# Reading a nanobody interface on a thioredoxin-like domain

A phenylalanine on a short helix is the landmark of this binding site, with an aspartate beside it and a loop methionine nearby. The target is a bacterial thioredoxin-like fold domain-containing protein, and the binder is a nanobody, followed here through a ranked series of variants. All structures and binding outcomes are computed, and none has been checked by experiment.

Target sequence: MKIQILGMGCSKCHILFNNTQAALQELGLPAELEKVEDFDRIAQAGVLQTPALRVDGKVILSGQTATVERLKSLLADCQSASSPSGNAQAKH

Starting nanobody: QLQLVESGGGLVQAGGSLRLSCTASGSVDVMGWFRQGPGKEREFVAKIYVPDGSTYYADSVKGRFTISRDNAKNTLYLQMNSLKSEDTAVYYCAAFSRSPDGDFVWGKGTRVTVSS

Predicted starting complex, target first:
Amino acid sequence: MKIQILGMGCSKCHILFNNTQAALQELGLPAELEKVEDFDRIAQAGVLQTPALRVDGKVILSGQTATVERLKSLLADCQSASSPSGNAQAKH
Amino acid sequence: QLQLVESGGGLVQAGGSLRLSCTASGSVDVMGWFRQGPGKEREFVAKIYVPDGSTYYADSVKGRFTISRDNAKNTLYLQMNSLKSEDTAVYYCAAFSRSPDGDFVWGKGTRVTVSS
């Protein structure tokens, strides 16, 4: 699972990054978490508003932050919708 | 809200030159040009950081294209020289404004056709 936080370092961007990191730790998910802060990379992703949360190439949130609890739910839903071969537990 | 208006597109012969313009309706922190050729994904062309004037170019346009900005007119320019058929695309202006929410804004695009 590859997760990107797209934004150019605003306060909402830091909140979303920190809360996403916390959500991954609480779920015990081994995910690759990256900050994307370059204008050209953010624009190329088709993001109209920052911060944005992108999971395996799909934008899940844009123009907002989210609570750790909401992010845990969103990331769990993304795990169900993506390839299950990366999931250590087979139960959904 | 921030708006971008592009102009300057047209038909040009290979080896020719064209200058694109993009006027912003409000303050911007970064501006740039992207393009989308027929059947291709949108790609980065050039950007300029407004506070320090730093410029960056895609390798495919280095030495041929020059990005610049007139701060008094709040207008971004792209001078395109030595045009090739592969430069044929719709050219889009994009900008980032650091206002409270950090918005990206896109123009409607201007078409450039380079004929051989």

Numbering runs sequentially along each chain, with no antibody scheme. At the start, binder Val30, Phe34, Lys47, Phe96 and Phe104 surround target Phe39. Binder Lys47 also forms a salt bridge with target Asp40, and binder Arg98 hydrogen-bonds to the backbone of target Met8. Every swap is made in the binder and judged against the parent, the best design so far.

Round 1. The predicted binding outcome for p.Phe96Tyr, compared with the parent, is a wash. This ring in CDR3, the third binding loop, still rests on target Met8 and Phe39, and now also hydrogen-bonds to target Thr50 and the Met8 backbone. Binder Phe104 loses touch with Met8, however, and the new bonds may only repay the cost of stripping water from the hydroxyl. Phe96 stays.

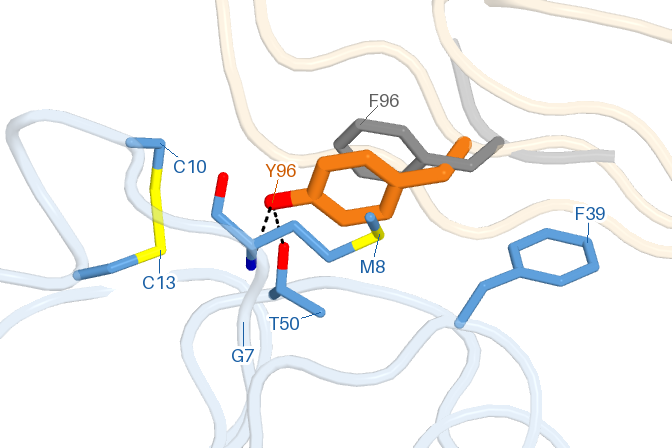
The p.Phe96Tyr swap, old side chain gray and new one orange, with target residues including Met8, Phe39 and Thr50 in blue. Here and below, any dashes link polar atoms that lie close in one sampled model; the discussion ignores those that don't recur across predictions.

Round 2. The variant with p.Ala95Glu and p.Gly102Gln is modelled as a compromised binder. In the parent, Ala95 only grazes target Phe39 and Gly102 has no stable partner. The variant cannot be placed reliably. A charge near the aromatic patch could be costly, but either swap may be responsible, and both are dropped.

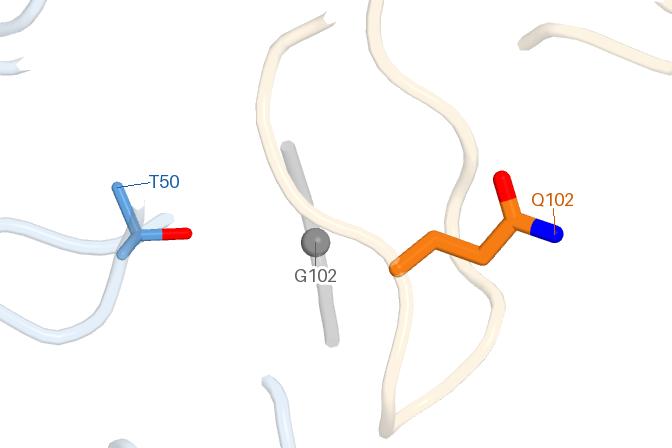
The p.Gly102Gln swap beside target Thr50.

Round 3. With p.Val30Gly and p.Asp103Asn, predicted binding goes down. Binder Val30, in CDR1, leans on target Phe39, while Asp103 makes no lasting contact. Glycine removes that nonpolar side chain, a plausible cause, although the variant's placement is uncertain and the swaps are not separated. The parent stands.

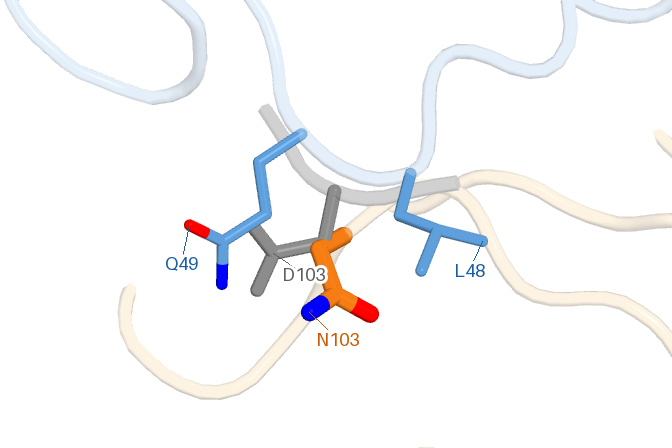
The p.Asp103Asn swap laid onto the parent's pose, near target Leu48 and Gln49.

Round 4. Against the parent, the computed outcome for p.Phe96Met with p.Phe104Ser is a loss. Both original rings touch target Met8 and Phe39, and Phe104 also reaches target Ile42 and Ala43. No dependable pose emerges for the variant, perhaps because a flexible chain and a small polar group cover this greasy patch poorly. Neither is kept.

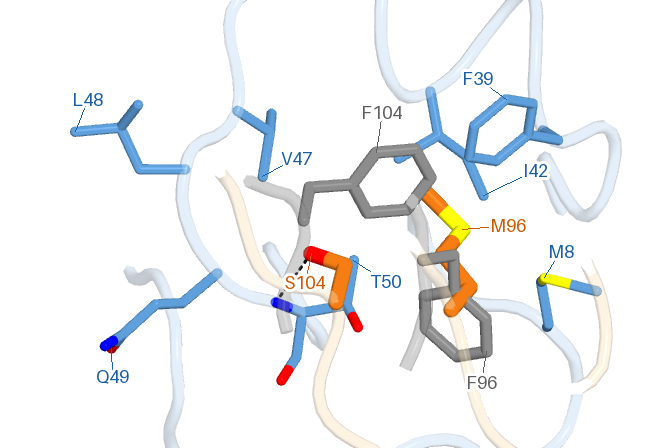
The p.Phe104Ser and p.Phe96Met swaps among target Met8, Phe39, Ile42 and Leu48.

Round 5. The variant with p.Gly102Asn and p.Phe104Ile behaves, in prediction, as a greatly improved binder. Where glycine had no partner, Asn102 lies against target Cys10 and Thr50 and pairs backbone to backbone with Thr50. Ile104 keeps the old ring's contacts with target Ile42 and Ala43, trades Met8 and Phe39 for target Leu48, and forms a main-chain hydrogen bond there. Fastening CDR3 along this target loop probably explains the gain, though the credit belongs to the pair. This becomes the parent.

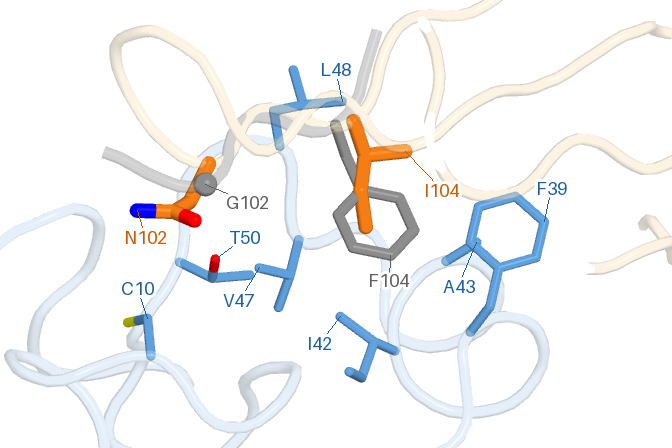
The p.Phe104Ile and p.Gly102Asn swaps with target Cys10, Ile42, Ala43, Leu48 and Thr50.

Round 6. With p.Asn102His, expected binding stays put. Histidine stops packing against target Thr50 but retains the hydrogen bonds to it and the contact with target Cys10. Preserving the backbone pairing thus seems to matter more than the exact side chain. Asn102 remains.

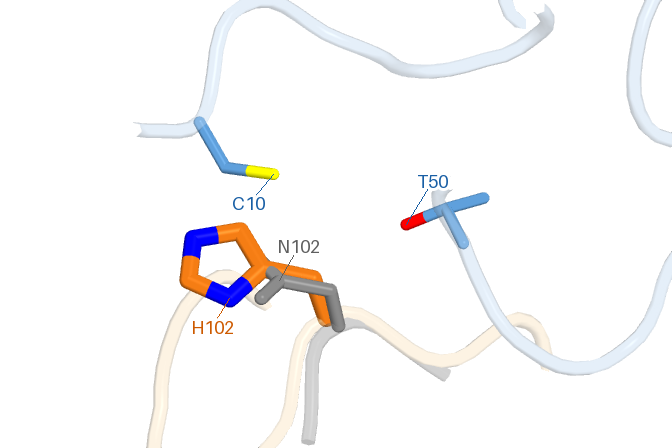
The p.Asn102His swap beside target Cys10 and Thr50.

Round 7. The modelled outcome for p.Ala94Ser with p.Ile104Tyr is a loss of binding. Position 94, at the base of CDR3, only skims target Phe39 either way. Tyr104 keeps the isoleucine's contacts and adds target Phe39 and Thr50, while binder Asp103 gains a hydrogen bond to target Gln49. These contacts do not explain the decline, a reminder that touching more need not mean fitting better. Both swaps are discarded.

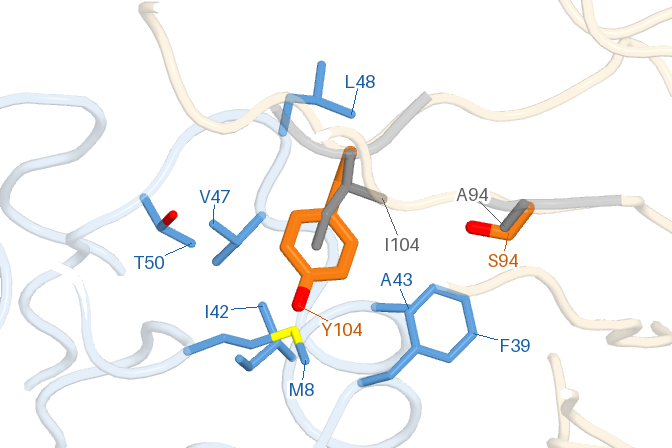
The p.Ile104Tyr and p.Ala94Ser swaps with target Phe39, Ile42, Ala43, Leu48 and Thr50.

Round 8. Variant p.Gly32Ala is predicted to be an improved binder. The glycine, on the strand after CDR1, hardly reaches target Phe39, whereas alanine sits against it, probably filling a small gap with its methyl group. Around it, binder Ala94 now meets Phe39, Asp103 hydrogen-bonds to target Gln49, and Ile104 exchanges target Ala43 for Val47. Binder Phe34 and Lys47 let go of Phe39. Ala32 is carried forward.

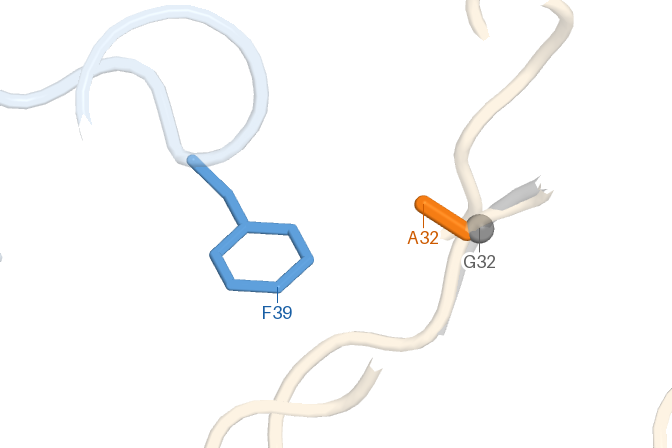
The p.Gly32Ala swap beside target Phe39.

Round 9. With p.Lys47Arg and p.Ile104Met, computed binding falls sharply. Binder Arg47 preserves the salt bridge to target Asp40 and touches Phe39. Met104 still contacts target Leu48, but loses the backbone bond to it and the packing on target Phe39 and Val47. The whole binder shifts, bringing its Phe34, Arg42 and Trp106 onto Leu48 and breaking the Arg42 bond to target Gln44. Either swap could drive this, and neither is retained.

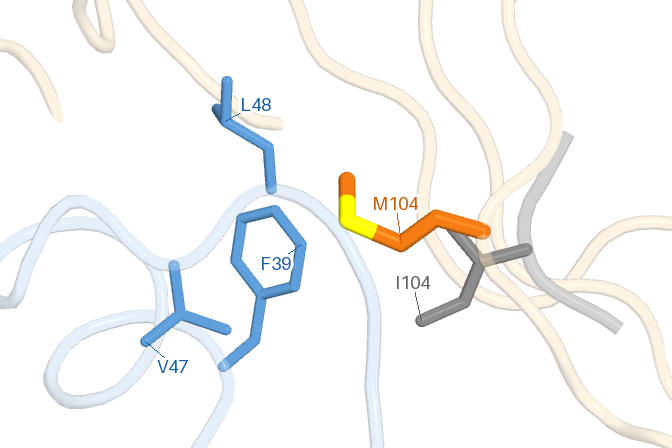
The p.Ile104Met swap, with the parent laid onto the new pose, near target Phe39, Val47 and Leu48.

Round 10. The predicted outcome for p.Tyr49Leu with p.Ile104Val is a large loss. Binder Tyr49, in CDR2, only brushes target Glu37, Asp38 and Phe39, while Ile104 nestles against target Phe39, Val47 and Leu48. Valine may be too short for that space, but with two swaps and no trustworthy pose, this is conjecture. The parent is unchanged.

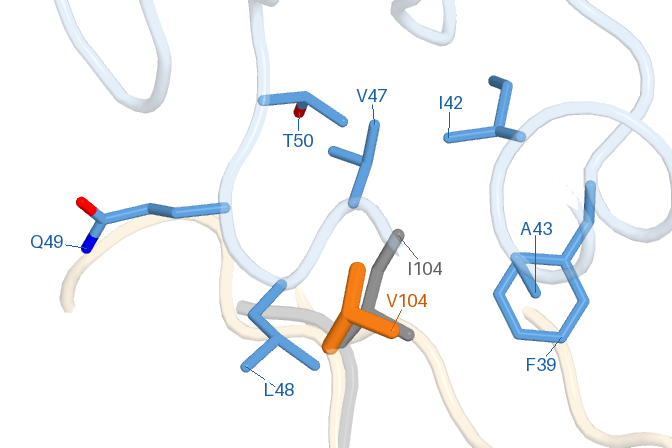
The p.Ile104Val swap laid onto the parent's pose, among target Phe39, Val47 and Leu48.

Round 11. The variant with p.Val30Ile and p.Asn102Ser is modelled as a severely compromised binder. Ile30 holds target Phe39 but loses Met8. Ser102 merely grazes target Met8 and Cys10 and lacks the asparagine's backbone bond to Thr50. The bond from binder Asp103 to target Gln49 also disappears, suggesting that CDR3 has loosened. Neither swap is kept.

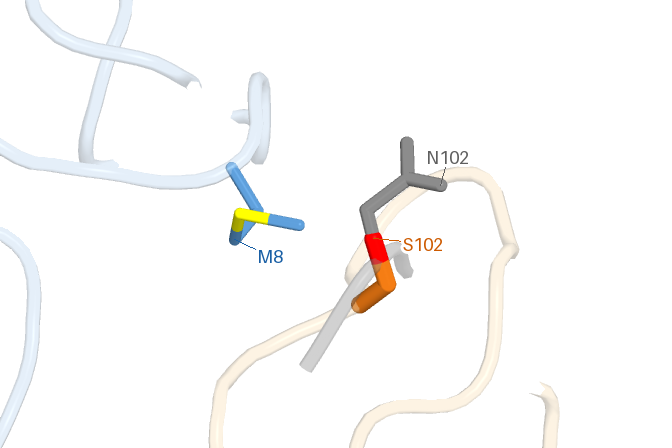
The p.Asn102Ser swap near target Met8, with the parent laid onto the new pose.

Round 12. With p.Ile104Leu, predicted binding drops steeply. Isoleucine touches target Phe39, Val47 and Leu48 and pairs with the Leu48 backbone, whereas the leucine variant finds no convincing pose. The two residues are equal in size and similarly nonpolar, so shape is the likely issue: isoleucine branches next to the backbone, leucine one carbon farther out. Ile104 stays.

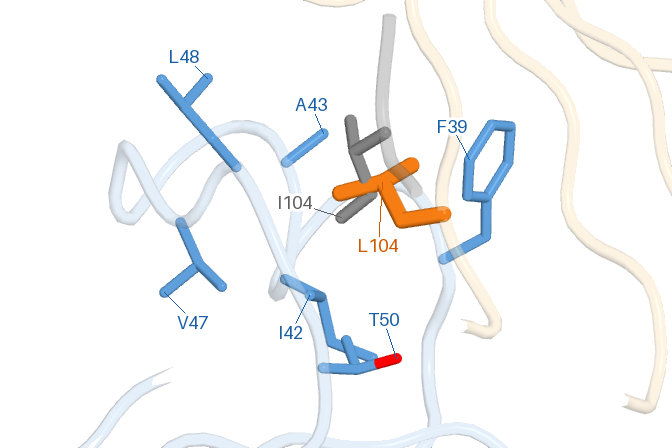
The p.Ile104Leu swap among target Phe39, Ile42, Val47 and Leu48.

Round 13. Relative to the parent, the expected outcome for p.Ala95Leu is a heavy loss. Ala95, at the foot of CDR3, scarcely touches target Phe39, and the variant has no reliable placement, so contacts say little. A larger side chain may disturb how the loop sits, which would also fit the glutamate in round 2. Alanine is retained.

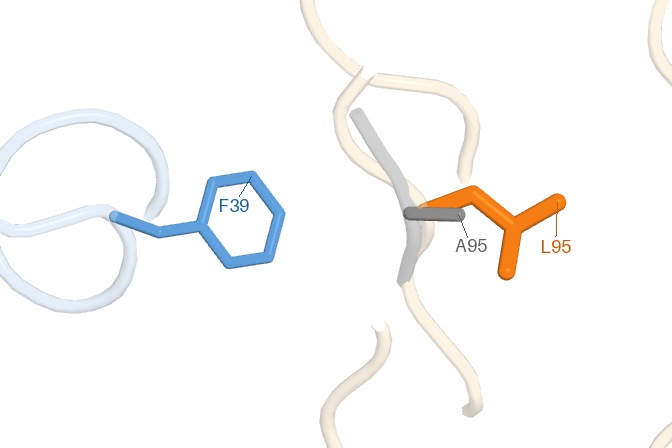
The p.Ala95Leu swap laid onto the parent's pose, near target Phe39.

Round 14. The variant with p.Val30Ile and p.Asn102Met is computed to be a much weaker binder. Ile30 again keeps target Phe39 and gives up Met8. Met102 loses the asparagine's hold on target Cys10 and Thr50, and binder Ile104 slips off target Val47. As in round 11, the decline accompanies loss of the Thr50 backbone bond. The parent stands.

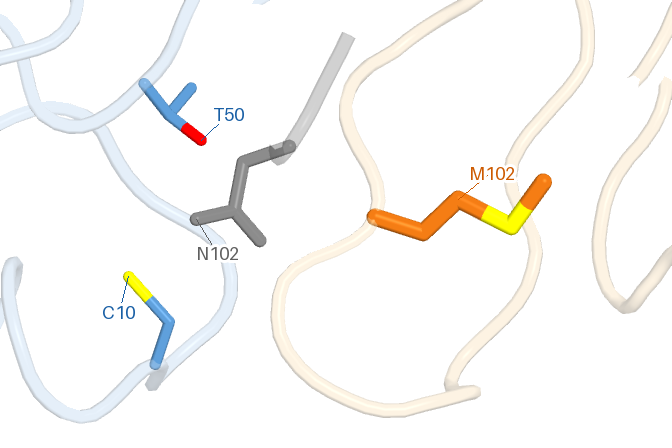
The p.Asn102Met swap with target Cys10 and Thr50.

Round 15. With p.Asp103Leu, predicted binding goes up. The CDR3 aspartate hydrogen-bonds to target Gln49, and leucine lies against that residue instead. Glutamine has a nonpolar stem, and covering it may be worth more than a hydrogen bond that competes with water. Leu103 joins the parent.

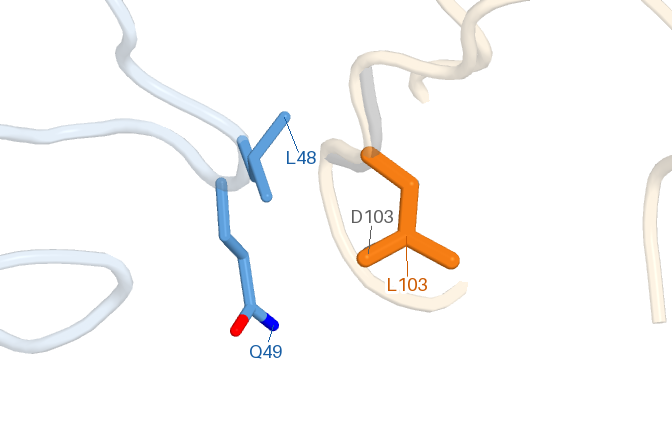
The p.Asp103Leu swap beside target Leu48 and Gln49.

Round 16. The modelled outcome for p.Phe96Val is a large loss of binding. Valine still touches target Met8 and Phe39, and binder Asn102 even adds a hydrogen bond to target Thr50, so the contact partners do not explain it. Since tyrosine is tolerated in round 1, the position probably needs the breadth of a ring. Phe96 remains.

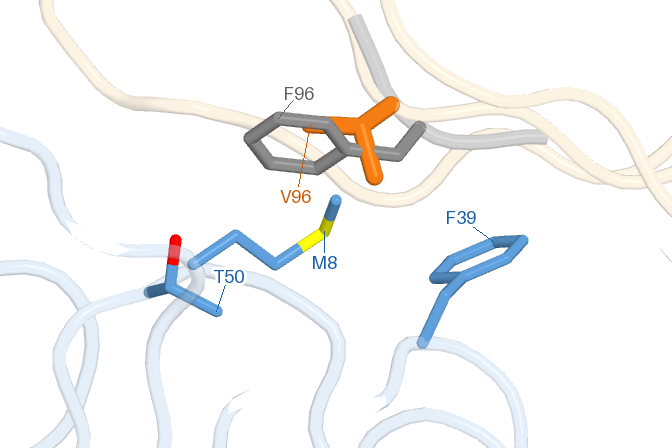
The p.Phe96Val swap with target Met8, Phe39 and Thr50.

Round 17. The variant with p.Arg98His and p.Asp101Asn is predicted to bind about as well as the parent. His98 gives up the arginine's bond to the target Met8 backbone, Asn101 keeps the aspartate's backbone hydrogen bond with target Gln49, and binder Phe34 picks up target Gln44. These two CDR3 charges look dispensable, although the swaps could be offsetting each other. Neither is adopted.

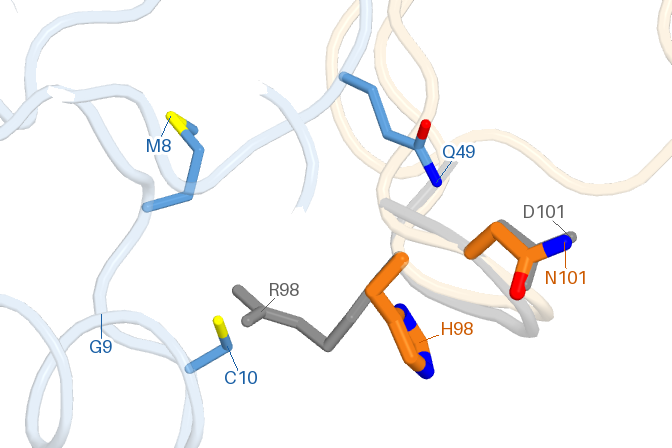
The p.Asp101Asn and p.Arg98His swaps with target Met8, Gly9, Cys10 and Gln49.

Round 18. With p.Val30Ile, computed binding holds steady. Both side chains rest on target Phe39, and binder Lys47 loses only its packing against target Asp40. Although the parent has changed since rounds 11 and 14, this points to position 102 as the likely source of those losses. Val30 stays.

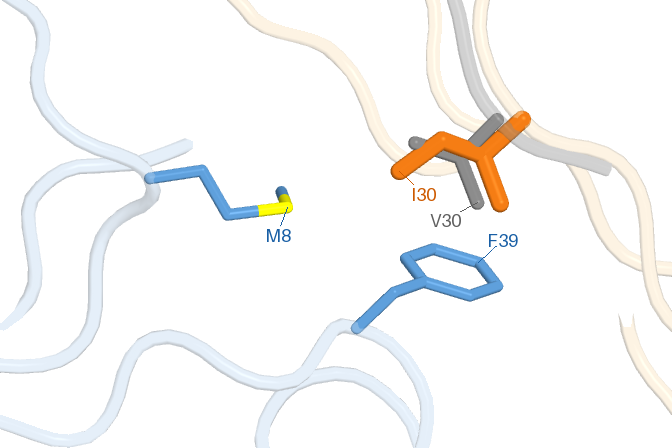
The p.Val30Ile swap beside target Met8 and Phe39.

The best design overall is the one from round 15, carrying p.Gly32Ala, p.Gly102Asn, p.Asp103Leu and p.Phe104Ile. Its interface is confidently modelled, and its predicted binding is far better than that of the start.

Final nanobody: QLQLVESGGGLVQAGGSLRLSCTASGSVDVMAWFRQGPGKEREFVAKIYVPDGSTYYADSVKGRFTISRDNAKNTLYLQMNSLKSEDTAVYYCAAFSRSPDNLIVWGKGTRVTVSS

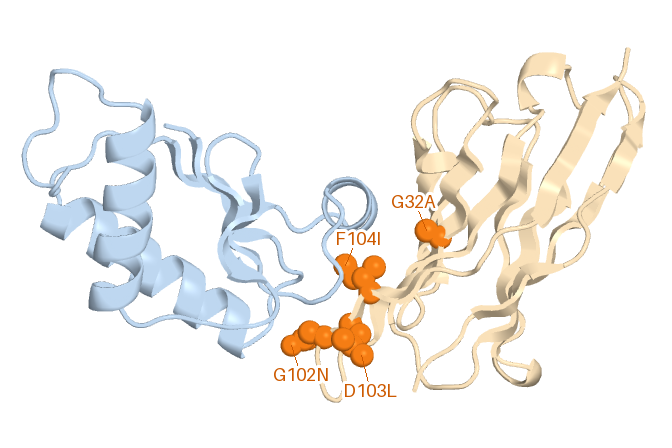
The whole final complex, target pale blue and binder pale orange, with side chains that differ from the start as orange spheres.

The predictions favor a snug nonpolar cradle for target Phe39, built from binder valine or isoleucine at 30, alanine at 32 and 94, an aromatic ring at 96 and isoleucine at 104. They also favor a CDR3 whose backbone pairs with target Leu48 and Thr50, with asparagine or histidine at binder 102 and leucine at 103 covering target Gln49. The salt bridge from binder Lys47 to target Asp40 persists, though its worth is never tested alone. The models argue against bulk at binder 95, a small side chain at 96 and even a leucine at 104, and, on the evidence of paired swaps, against serine or methionine at 102.